Mutating a minibinder against a DUF3224 domain-containing protein

The target is a DUF3224 domain-containing protein from a Chloroflexota bacterium.

Target sequence: MTTRATGSFEIDTWDPETIIEADGWQLGRVRLTKRFQGDLEASGVVEMLSAVIDGTPTAYVAIERIEGRLAGKEGALLVQHAAPSGNVPIRLSIVAGSGRRAWAGISGEFSIDVAPDGSHSYTIDYTLADSNIGEA

Starting binder sequence: SKKEKIRRMLDNLYEMIEDEREESEAAEKAADYFEELIDEIEERFEDAGDDDELLDAVIESLETAAKFLKHFMESMMGPKKR

Folding the sequences together gives this model.
């Protein structure tokens, strides 16, 4: 049932912006883009919001839009990046219902790592409903 | 001492940031972004002198910043194994 996809990615752009500075808070946004290779051949656009509290970087969240090919099938989806408080590891979850085209009905989780050669790698553990693509 | 602990915490954070500084322009910009955030905490450390309460606050800020950077790495780049 669960399928695993793996590969590498690069971060292409990093575009930060300060939204608000008030009350000792610095609320920022970073838009960054990625390019995925391997089982996922796609581009990603991440919209990250961050909070710096009294000069201390403290929290962030993000939504990432990914579009391209996964195991040869074309589609799009959204990933939620949730950075919980404390020491709980972050989760990179496919947003429920966000799969499009061949990825309609997809659910799953991403994880990312740094390979021994220094490259960024990803693993997607996903399930995909029977084909929703018409024969056309 | 607290100052030695703070120095080690700062060095560890800067090293984590440098480990992500790759040959791409985007990675360098990201590293510069995080360095600027940590530099502000380092200034508070330098301004604290021997004030024990200020040094405790710097430690707390560095612990919070470390969690932030760790989550970002887990989310965007990948954590390094220790």
């Amino acid at each position: 049932m669960t399928t695993r996809a793996t590969g590498s990615f690069e971060i292409d752009t990093w575009d930060p912006e300060t939204i608000i500075e008030a009350d000792g808070w610095q609320l920022g946004r970073v838009r960054l883009t990625k390019r995925f290779q391997g089982d996922l051949e796609a581009s990603g656009v991440v919209e990250m919001l961050s909070a710096v509290i009294d000069g201390t970087p403290t929290a962030y969240v993000a939504i990432e839009r990914i579009e391209g090919r996964l195991a040869g099938k074309e589609g799009a989806l959204l990933v939620q990046h949730a950075a919980p408080s404390g020491n709980v590891p972050i989760r990179l979850s496919i947003v429920a219902g966000s799969g499009r085209r061949a990825w309609a009905g997809i659910s799953g989780e991403f994880s990312i790592d740094v390979a021994p050669d220094g490259s960024h790698s990803y693993t997607i553990d996903y399930t995909l409903a029977d084909s929703n693509i018409g024969e056309a | 001492s607290k100052k030695e602990k703070i120095r080690r915490m700062l060095d560890n954070l800067y090293e984590m940031i440098e480990d992500e500084r790759e040959e791409s322009e985007a990675a360098e910009k990201a590293a510069d972004y995080f360095e600027e955030l940590i530099d502000e905490i380092e200034e508070r450390f330098e301004d604290a002198g021997d004030d024990d309460e200020l040094l405790d606050a710097v430690i707390e800020s560095l612990e919070t910043a470390a969690k932030f950077l760790k989550h970002f790495m887990e989310s965007m780049m990948g954590p390094k194994k220790r």

All structures and binding effects described here are computed predictions, not measurements.

1. The first trial is I41M/M76S. Binder Ile41, in helix 2, grazes target Gly55 and Pro57, while Met76, in helix 3, rests against target His81. Once these mutations are made, the binder is predicted to grip the target far more loosely than its parent, the starting design. No reliable bound structure emerges. Shrinking Met76 to a polar serine may remove useful packing, but the two effects cannot be separated. The parent stays.

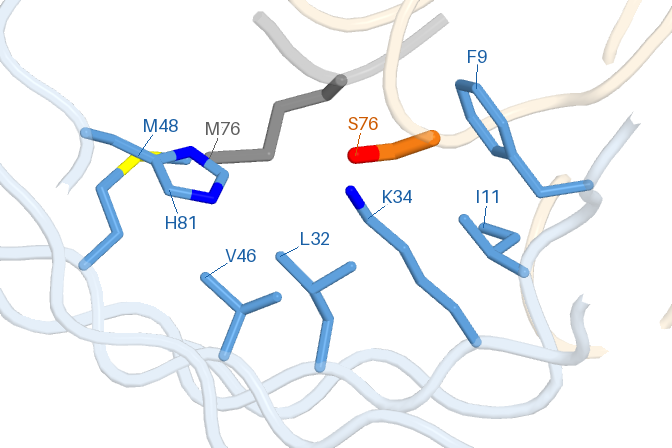
M76S near target Leu32, Val46, Met48 and His81, with the old side chain gray, the new one orange and target residues blue. Throughout, dashed lines are the polar contacts of just the one model drawn; some don't hold up in repeat predictions, and the text doesn't count them.

2. A26R replaces a helix 2 alanine that nestles against target Ile11, Asp12 and Thr13. The predicted effect on binding is strongly unfavorable, and the parent is kept. The variant cannot be placed on the target with confidence. An alanine that touches a stretch of strand so closely probably leaves no room for a long, charged side chain.

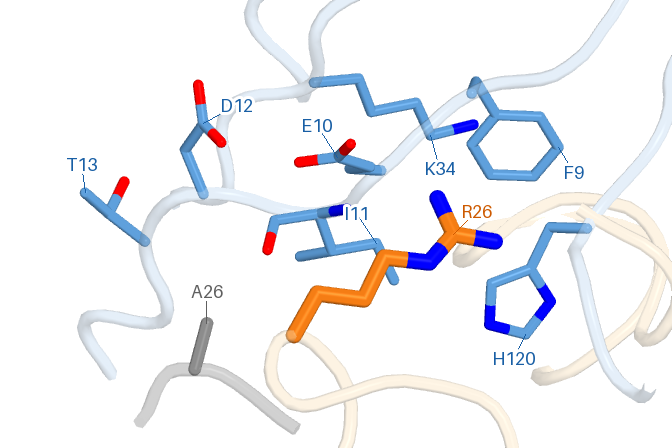
A26R laid onto the parent's pose, beside target Ile11, Asp12 and Thr13.

3. Binder His71 hydrogen-bonds to target Tyr60 through its own backbone, and also to the backbone of target Val88. Consider H71Y, which is predicted to worsen binding. The tyrosine packs against target Tyr60, His81 and Ile90 and bonds to His81, but the histidine's hydrogen bonds are gone. Binder Ser75 also loses target Ile90, and binder Arg44 its bond to the backbone of target Asp54. The larger ring may disturb more than it adds, and it is not kept.

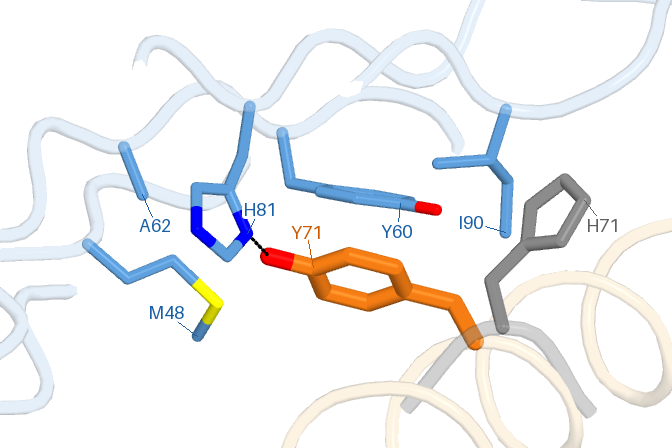
H71Y near target Tyr60, His81 and Ile90, with the old binder laid onto the new pose.

4. L37M/F72M changes two hydrophobic binder residues: Leu37 lies on target Pro57, and Phe72 on target Trp14, Met48 and Tyr60. Relative to the parent, the variant is predicted to be a better binder, and it becomes the new parent. Both methionines keep the same partners, and Met72 adds a backbone hydrogen bond to Tyr60. Nearby, binder His71 gains packing on target Tyr60 and Ile90, and binder Glu74 on target His120, although binder Ser75 and Met77 give up contacts. Flexible methionines may let the helices settle more comfortably, but neither can be credited individually.

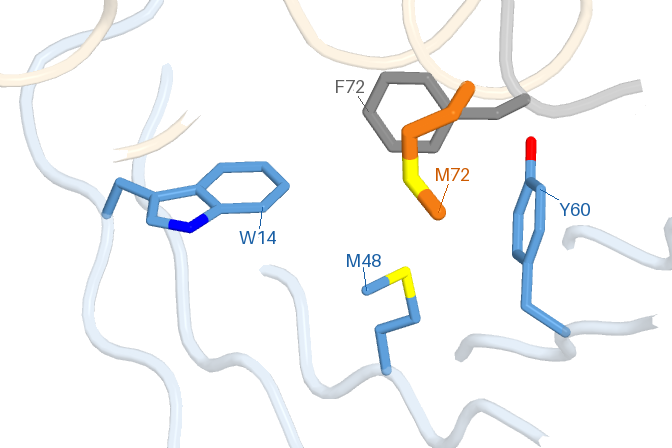
F72M among target Trp14, Met48 and Tyr60.

5. In R44S/K81Q, binder Arg44 starts with a hydrogen bond to target Thr56, while the binder's loop residue Lys81 has no lasting target contact. With both mutations made, the binder is expected to grip about as tightly as the parent, which is retained. Neither new residue touches the target consistently. The arginine's bond therefore looks dispensable, perhaps because water can satisfy the same polar groups.

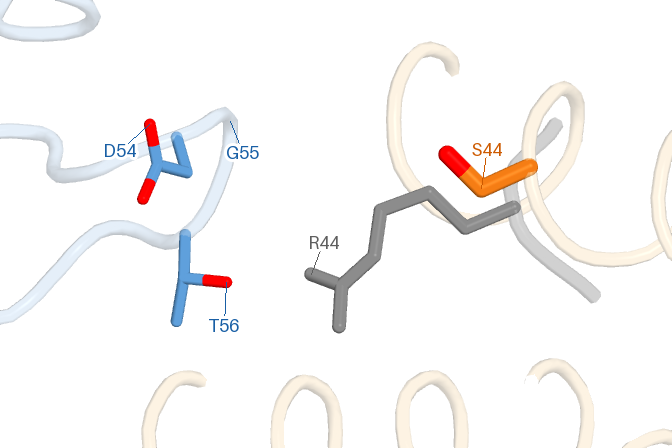
R44S beside target Asp54, Gly55 and Thr56.

6. E40V replaces a helix 2 glutamate that only brushes target Gln26 and Gly55. The computed effect on binding is neutral, so the parent stands. Valine still skims Gly55. With so little contact before or after, exchanging a charge for a small hydrophobic group probably has little to act on.

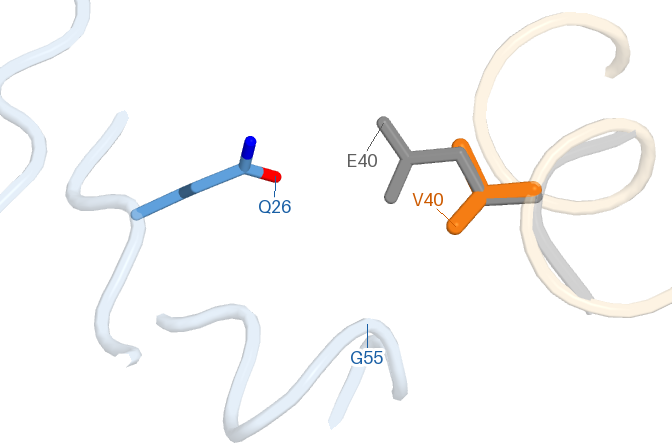
E40V near target Gln26 and Gly55.

7. Next comes E40D/M72Y/S75Y. Binder Glu40 is again at the fringe, and Met72 packs on target Trp14, Met48 and Tyr60, with a backbone bond to Tyr60. Binder Ser75 hydrogen-bonds to that tyrosine and, through its backbone, to target Lys34. The combination is predicted to worsen binding greatly and is dropped. It yields no trustworthy complex. Two tyrosines on neighboring helical turns could overcrowd the surface around Tyr60, though no single mutation is shown to be responsible.

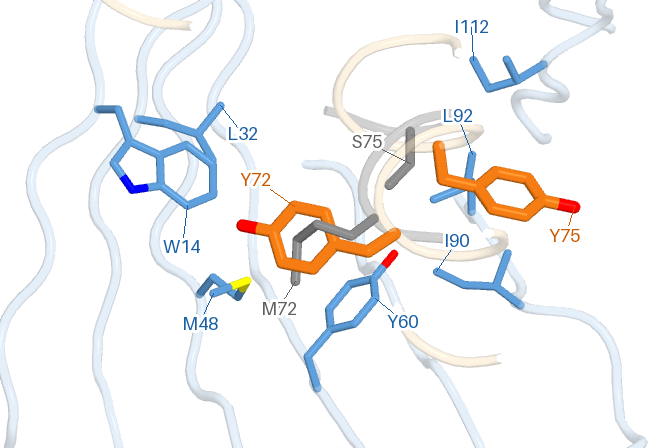
S75Y and M72Y with target Trp14, Met48, Tyr60 and Ile90.

8. S24V alters a binder loop serine in slight contact with target Ile11. Relative to the parent, it makes a much poorer binder in the prediction, and the serine stays. Valine has no stable target contact. Binder Glu23 now presses against target Glu10, bringing like charges together, and binder His71 loses its packing on target Tyr60, while binder Glu40 gains a bond to target Gln26. The branched valine may reshape the loop, although these contacts only partly explain so large a loss.

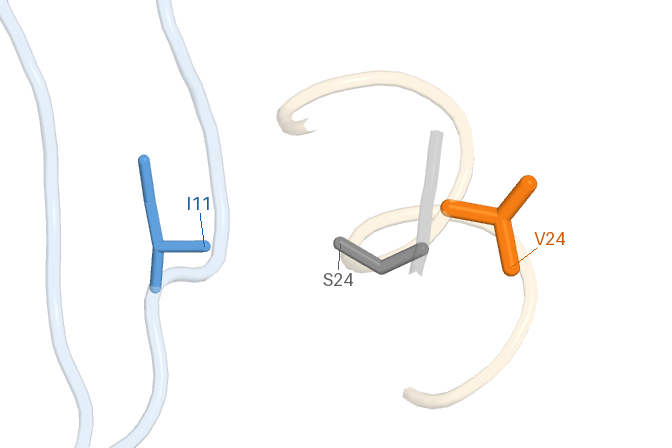
S24V next to target Ile11.

9. E74A trims a helix 3 glutamate that lies against target Val114 and His120. Once it is made, the binder is predicted to grip more tightly than the parent, and the mutation is carried forward. Ala74 hydrogen-bonds to His120 through its backbone. Elsewhere, binder Tyr33 loses its bond to target Ser50, and binder His71 its packing on target Tyr60. The gain plausibly comes from removing a charge beside hydrophobic Val114 and from alanine's preference for helices.

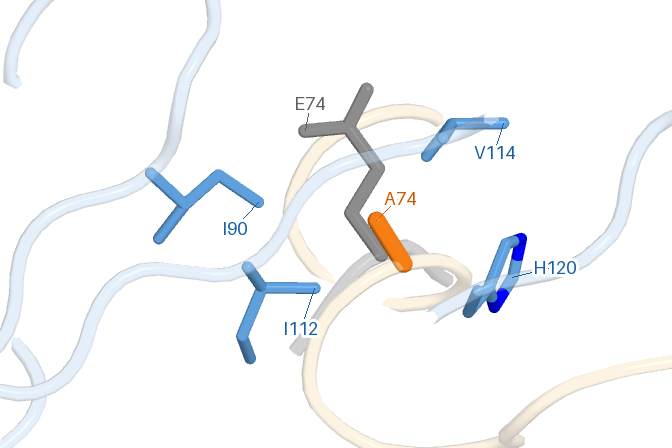
E74A near target Ile112, Val114 and His120.

10. E40Y returns to the binder glutamate at the margin of target Gln26 and Gly55. Its predicted effect on binding is unfavorable, and the parent is unchanged. Tyrosine does pack on Gly55, so the contacts offer no clear explanation. Since valine is tolerated here, the ring's bulk is a likelier cause than the loss of charge.

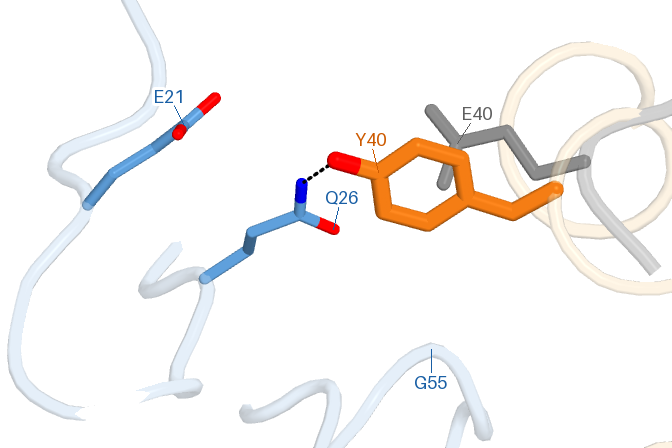
E40Y near target Glu21, Gln26 and Gly55.

11. K29R/A65R/M76T changes three interface positions. Binder Lys29 lies on target Trp14, Ala65 on target Pro57, and Met76 now reaches target Leu32, Val46, Tyr60 and His81. Together the mutations are predicted to weaken binding severely, and none is kept. No dependable binding arrangement is found. Arginine may not fit where alanine meets Pro57, and threonine is probably too short to reach the methionine's partners, but the blame cannot be assigned.

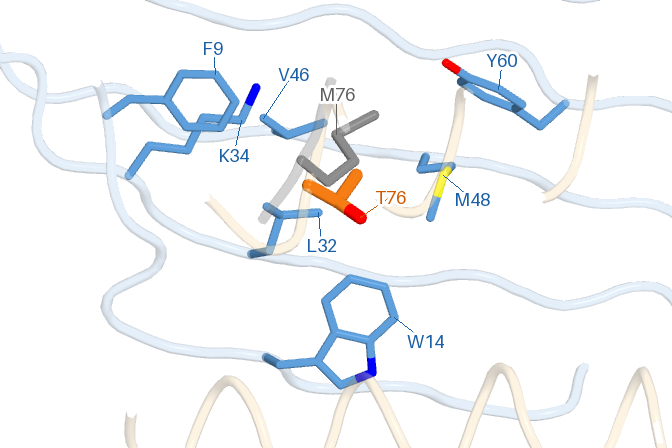
M76T among target Leu32, Val46, Met48 and Tyr60.

12. Y33W enlarges a helix 2 aromatic residue that packs on target Trp14, Pro16 and Val30. Relative to the parent, the variant is predicted to be an equivalent binder, so it is not carried forward from this trial. Tryptophan keeps those partners and extends to target Ser50. This patch appears to accept either ring, with little reward for the added surface alone.

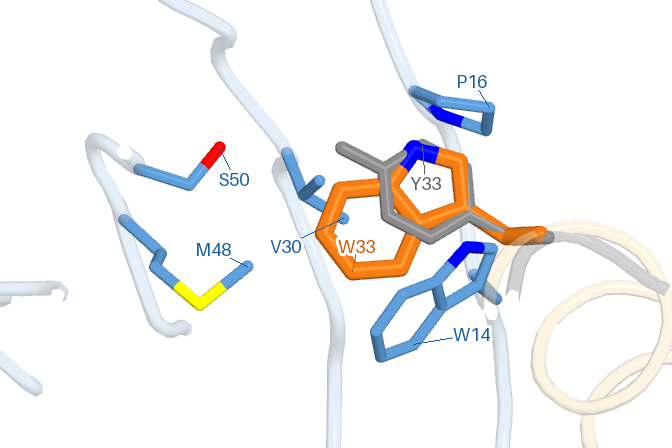
Y33W with target Trp14, Pro16, Val30 and Ser50.

13. In A27Y/H71L/M76Y, binder Ala27 starts out just touching target Ile11. Binder His71 packs on target Ala83 and Ile90 and bonds to target Tyr60 and the Gly86 backbone, while binder Met76 fills the patch around target Leu32 and Val46. Once the mutations are made, the predicted grip is looser than the parent's, and they are discarded. Tyr27 packs on target Glu10 and Ile11 and bonds to the Ile11 backbone. Tyr76 adds target Trp14 and Met48 and a bond to His81, and binder Lys29 gains a salt bridge to target Asp15. Leu71, however, makes only glancing contact and no hydrogen bonds. That loss may outweigh the gains, or the new rings may fit with strain.

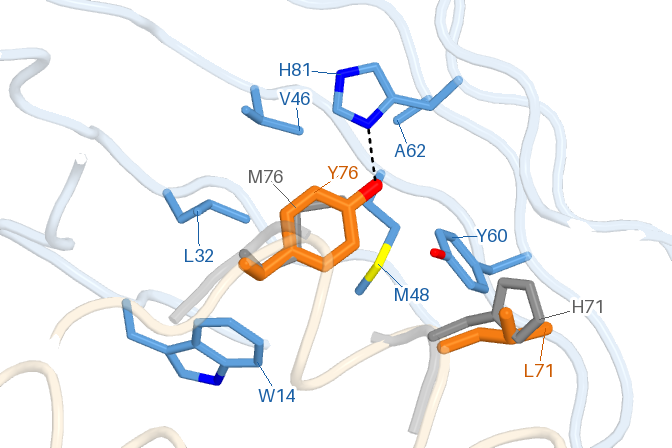
M76Y and H71L with target Trp14, Leu32, Val46, Tyr60 and His81.

14. E20R/M73P changes binder Glu20, in helix 1, and Met73, in helix 3, both only lightly touching target His120. The computed effect on binding is strongly unfavorable, and the parent remains. The variant has no convincing bound pose. Proline lacks the backbone NH that a helix needs, so it could distort the segment carrying Met72 and Met76, although the charge reversal may also contribute.

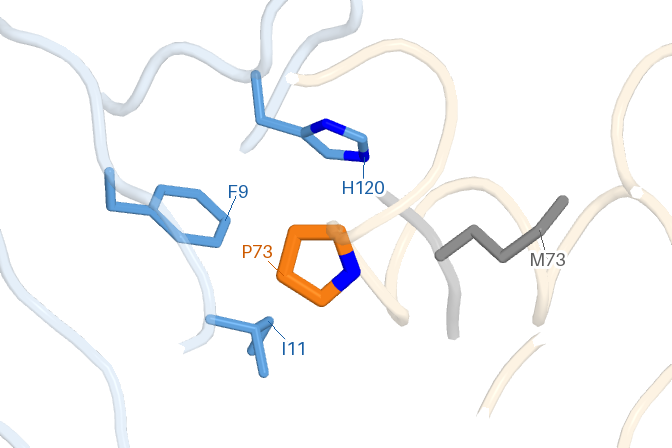
M73P near target Phe9, Ile11 and His120.

15. Binder Ser61, in helix 3, both packs against and hydrogen-bonds to target Thr56. Consider S61E, which is expected to worsen binding and is not retained. Glutamate keeps the packing but loses the bond, and new contacts from binder Arg44 to target Gly55 and from binder His71 to target Tyr60 do not compensate. A short hydroxyl side chain probably suits this close approach better than a long, charged one.

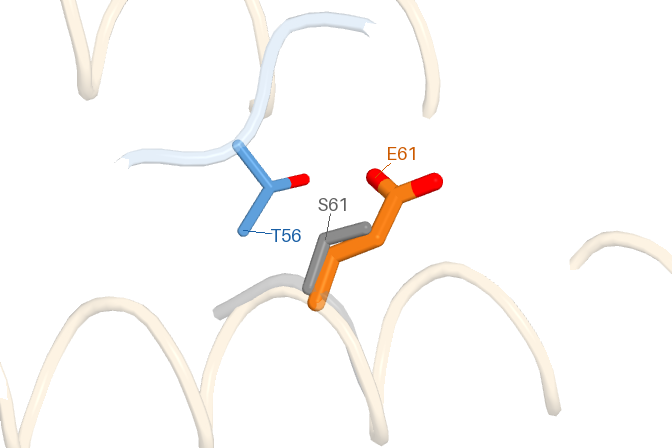
S61E beside target Thr56.

16. Y33W/H71N/S75D involves both interface helices. Binder Tyr33 lies on target Trp14, Pro16 and Val30; binder His71 contacts target Tyr60, Ala83, Gly86 and Ile90; and binder Ser75 bonds to target Lys34 and Tyr60. Relative to the parent, the variant is predicted to be a better binder, and all three mutations are kept. Trp33 additionally reaches target Met48 and Ser50. Asn71 retains the backbone bond to Tyr60 and packs on Tyr60 and Ile90. Asp75 keeps the serine's bonds, adds one to target His81, and packs on Tyr60, His81 and Ile90. Because Y33W alone is neutral, the compact polar pair probably supplies the gain, but neither member is tested separately.

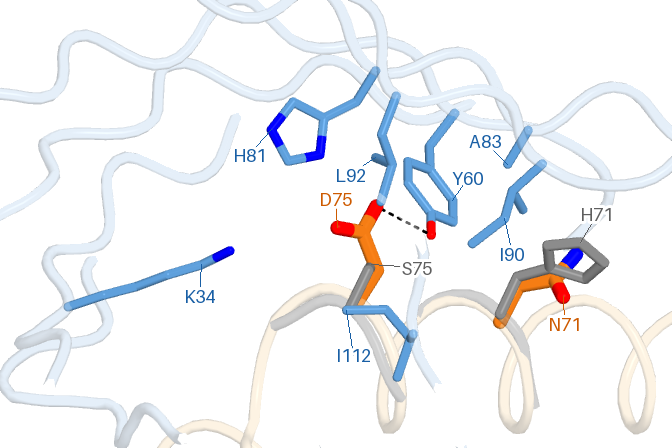
S75D and H71N with target Lys34, Tyr60, His81 and Ile90.

The best design overall carries Y33W/L37M/H71N/F72M/E74A/S75D. It is predicted to bind far better than the starting design, with a confidently modelled interface.

Final binder sequence: SKKEKIRRMLDNLYEMIEDEREESEAAEKAADWFEEMIDEIEERFEDAGDDDELLDAVIESLETAAKFLKNMMADMMGPKKR

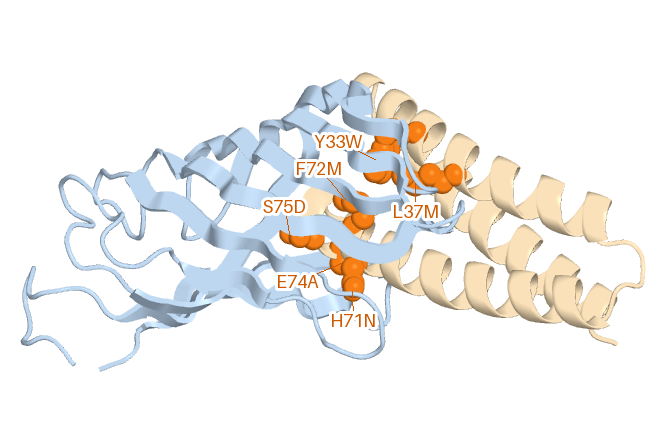
The whole final complex, with the target pale blue, the binder pale orange and side chains that differ from the start as orange spheres.

For this target, the predictions favor two helices laying hydrophobic side chains across its strands. Binder Lys29, Ala30, Phe34 and an aromatic residue at 33 gather around target Trp14. Binder Met37, Ala65 and Phe68 cover target Pro57, with Phe68 extending to Tyr60. Binder Met72 packs on target Trp14, Met48 and Tyr60, and binder Met76 reaches target Leu32 and Val46. Every variant replacing Met76 fares worse, though always alongside other mutations.

Around target Tyr60 and His81, the predictions favor compact polar residues, with binder Asn71 and Asp75 succeeding together. They also favor small binder side chains at close approaches: Ala26 against target Ile11 to Thr13, Ser61 bonded to target Thr56, and Ala74 beside target His120. Binder Arg44 appears replaceable, and position 40 accepts glutamate or valine.

The binder substitutions to avoid, on these predictions, are long charged residues at 26 or 61, tyrosine at 40 or 71, valine at loop position 24, and probably proline within helix 3. Added contacts alone do not ensure better predicted binding; the side chain has to suit the space and polarity of its site.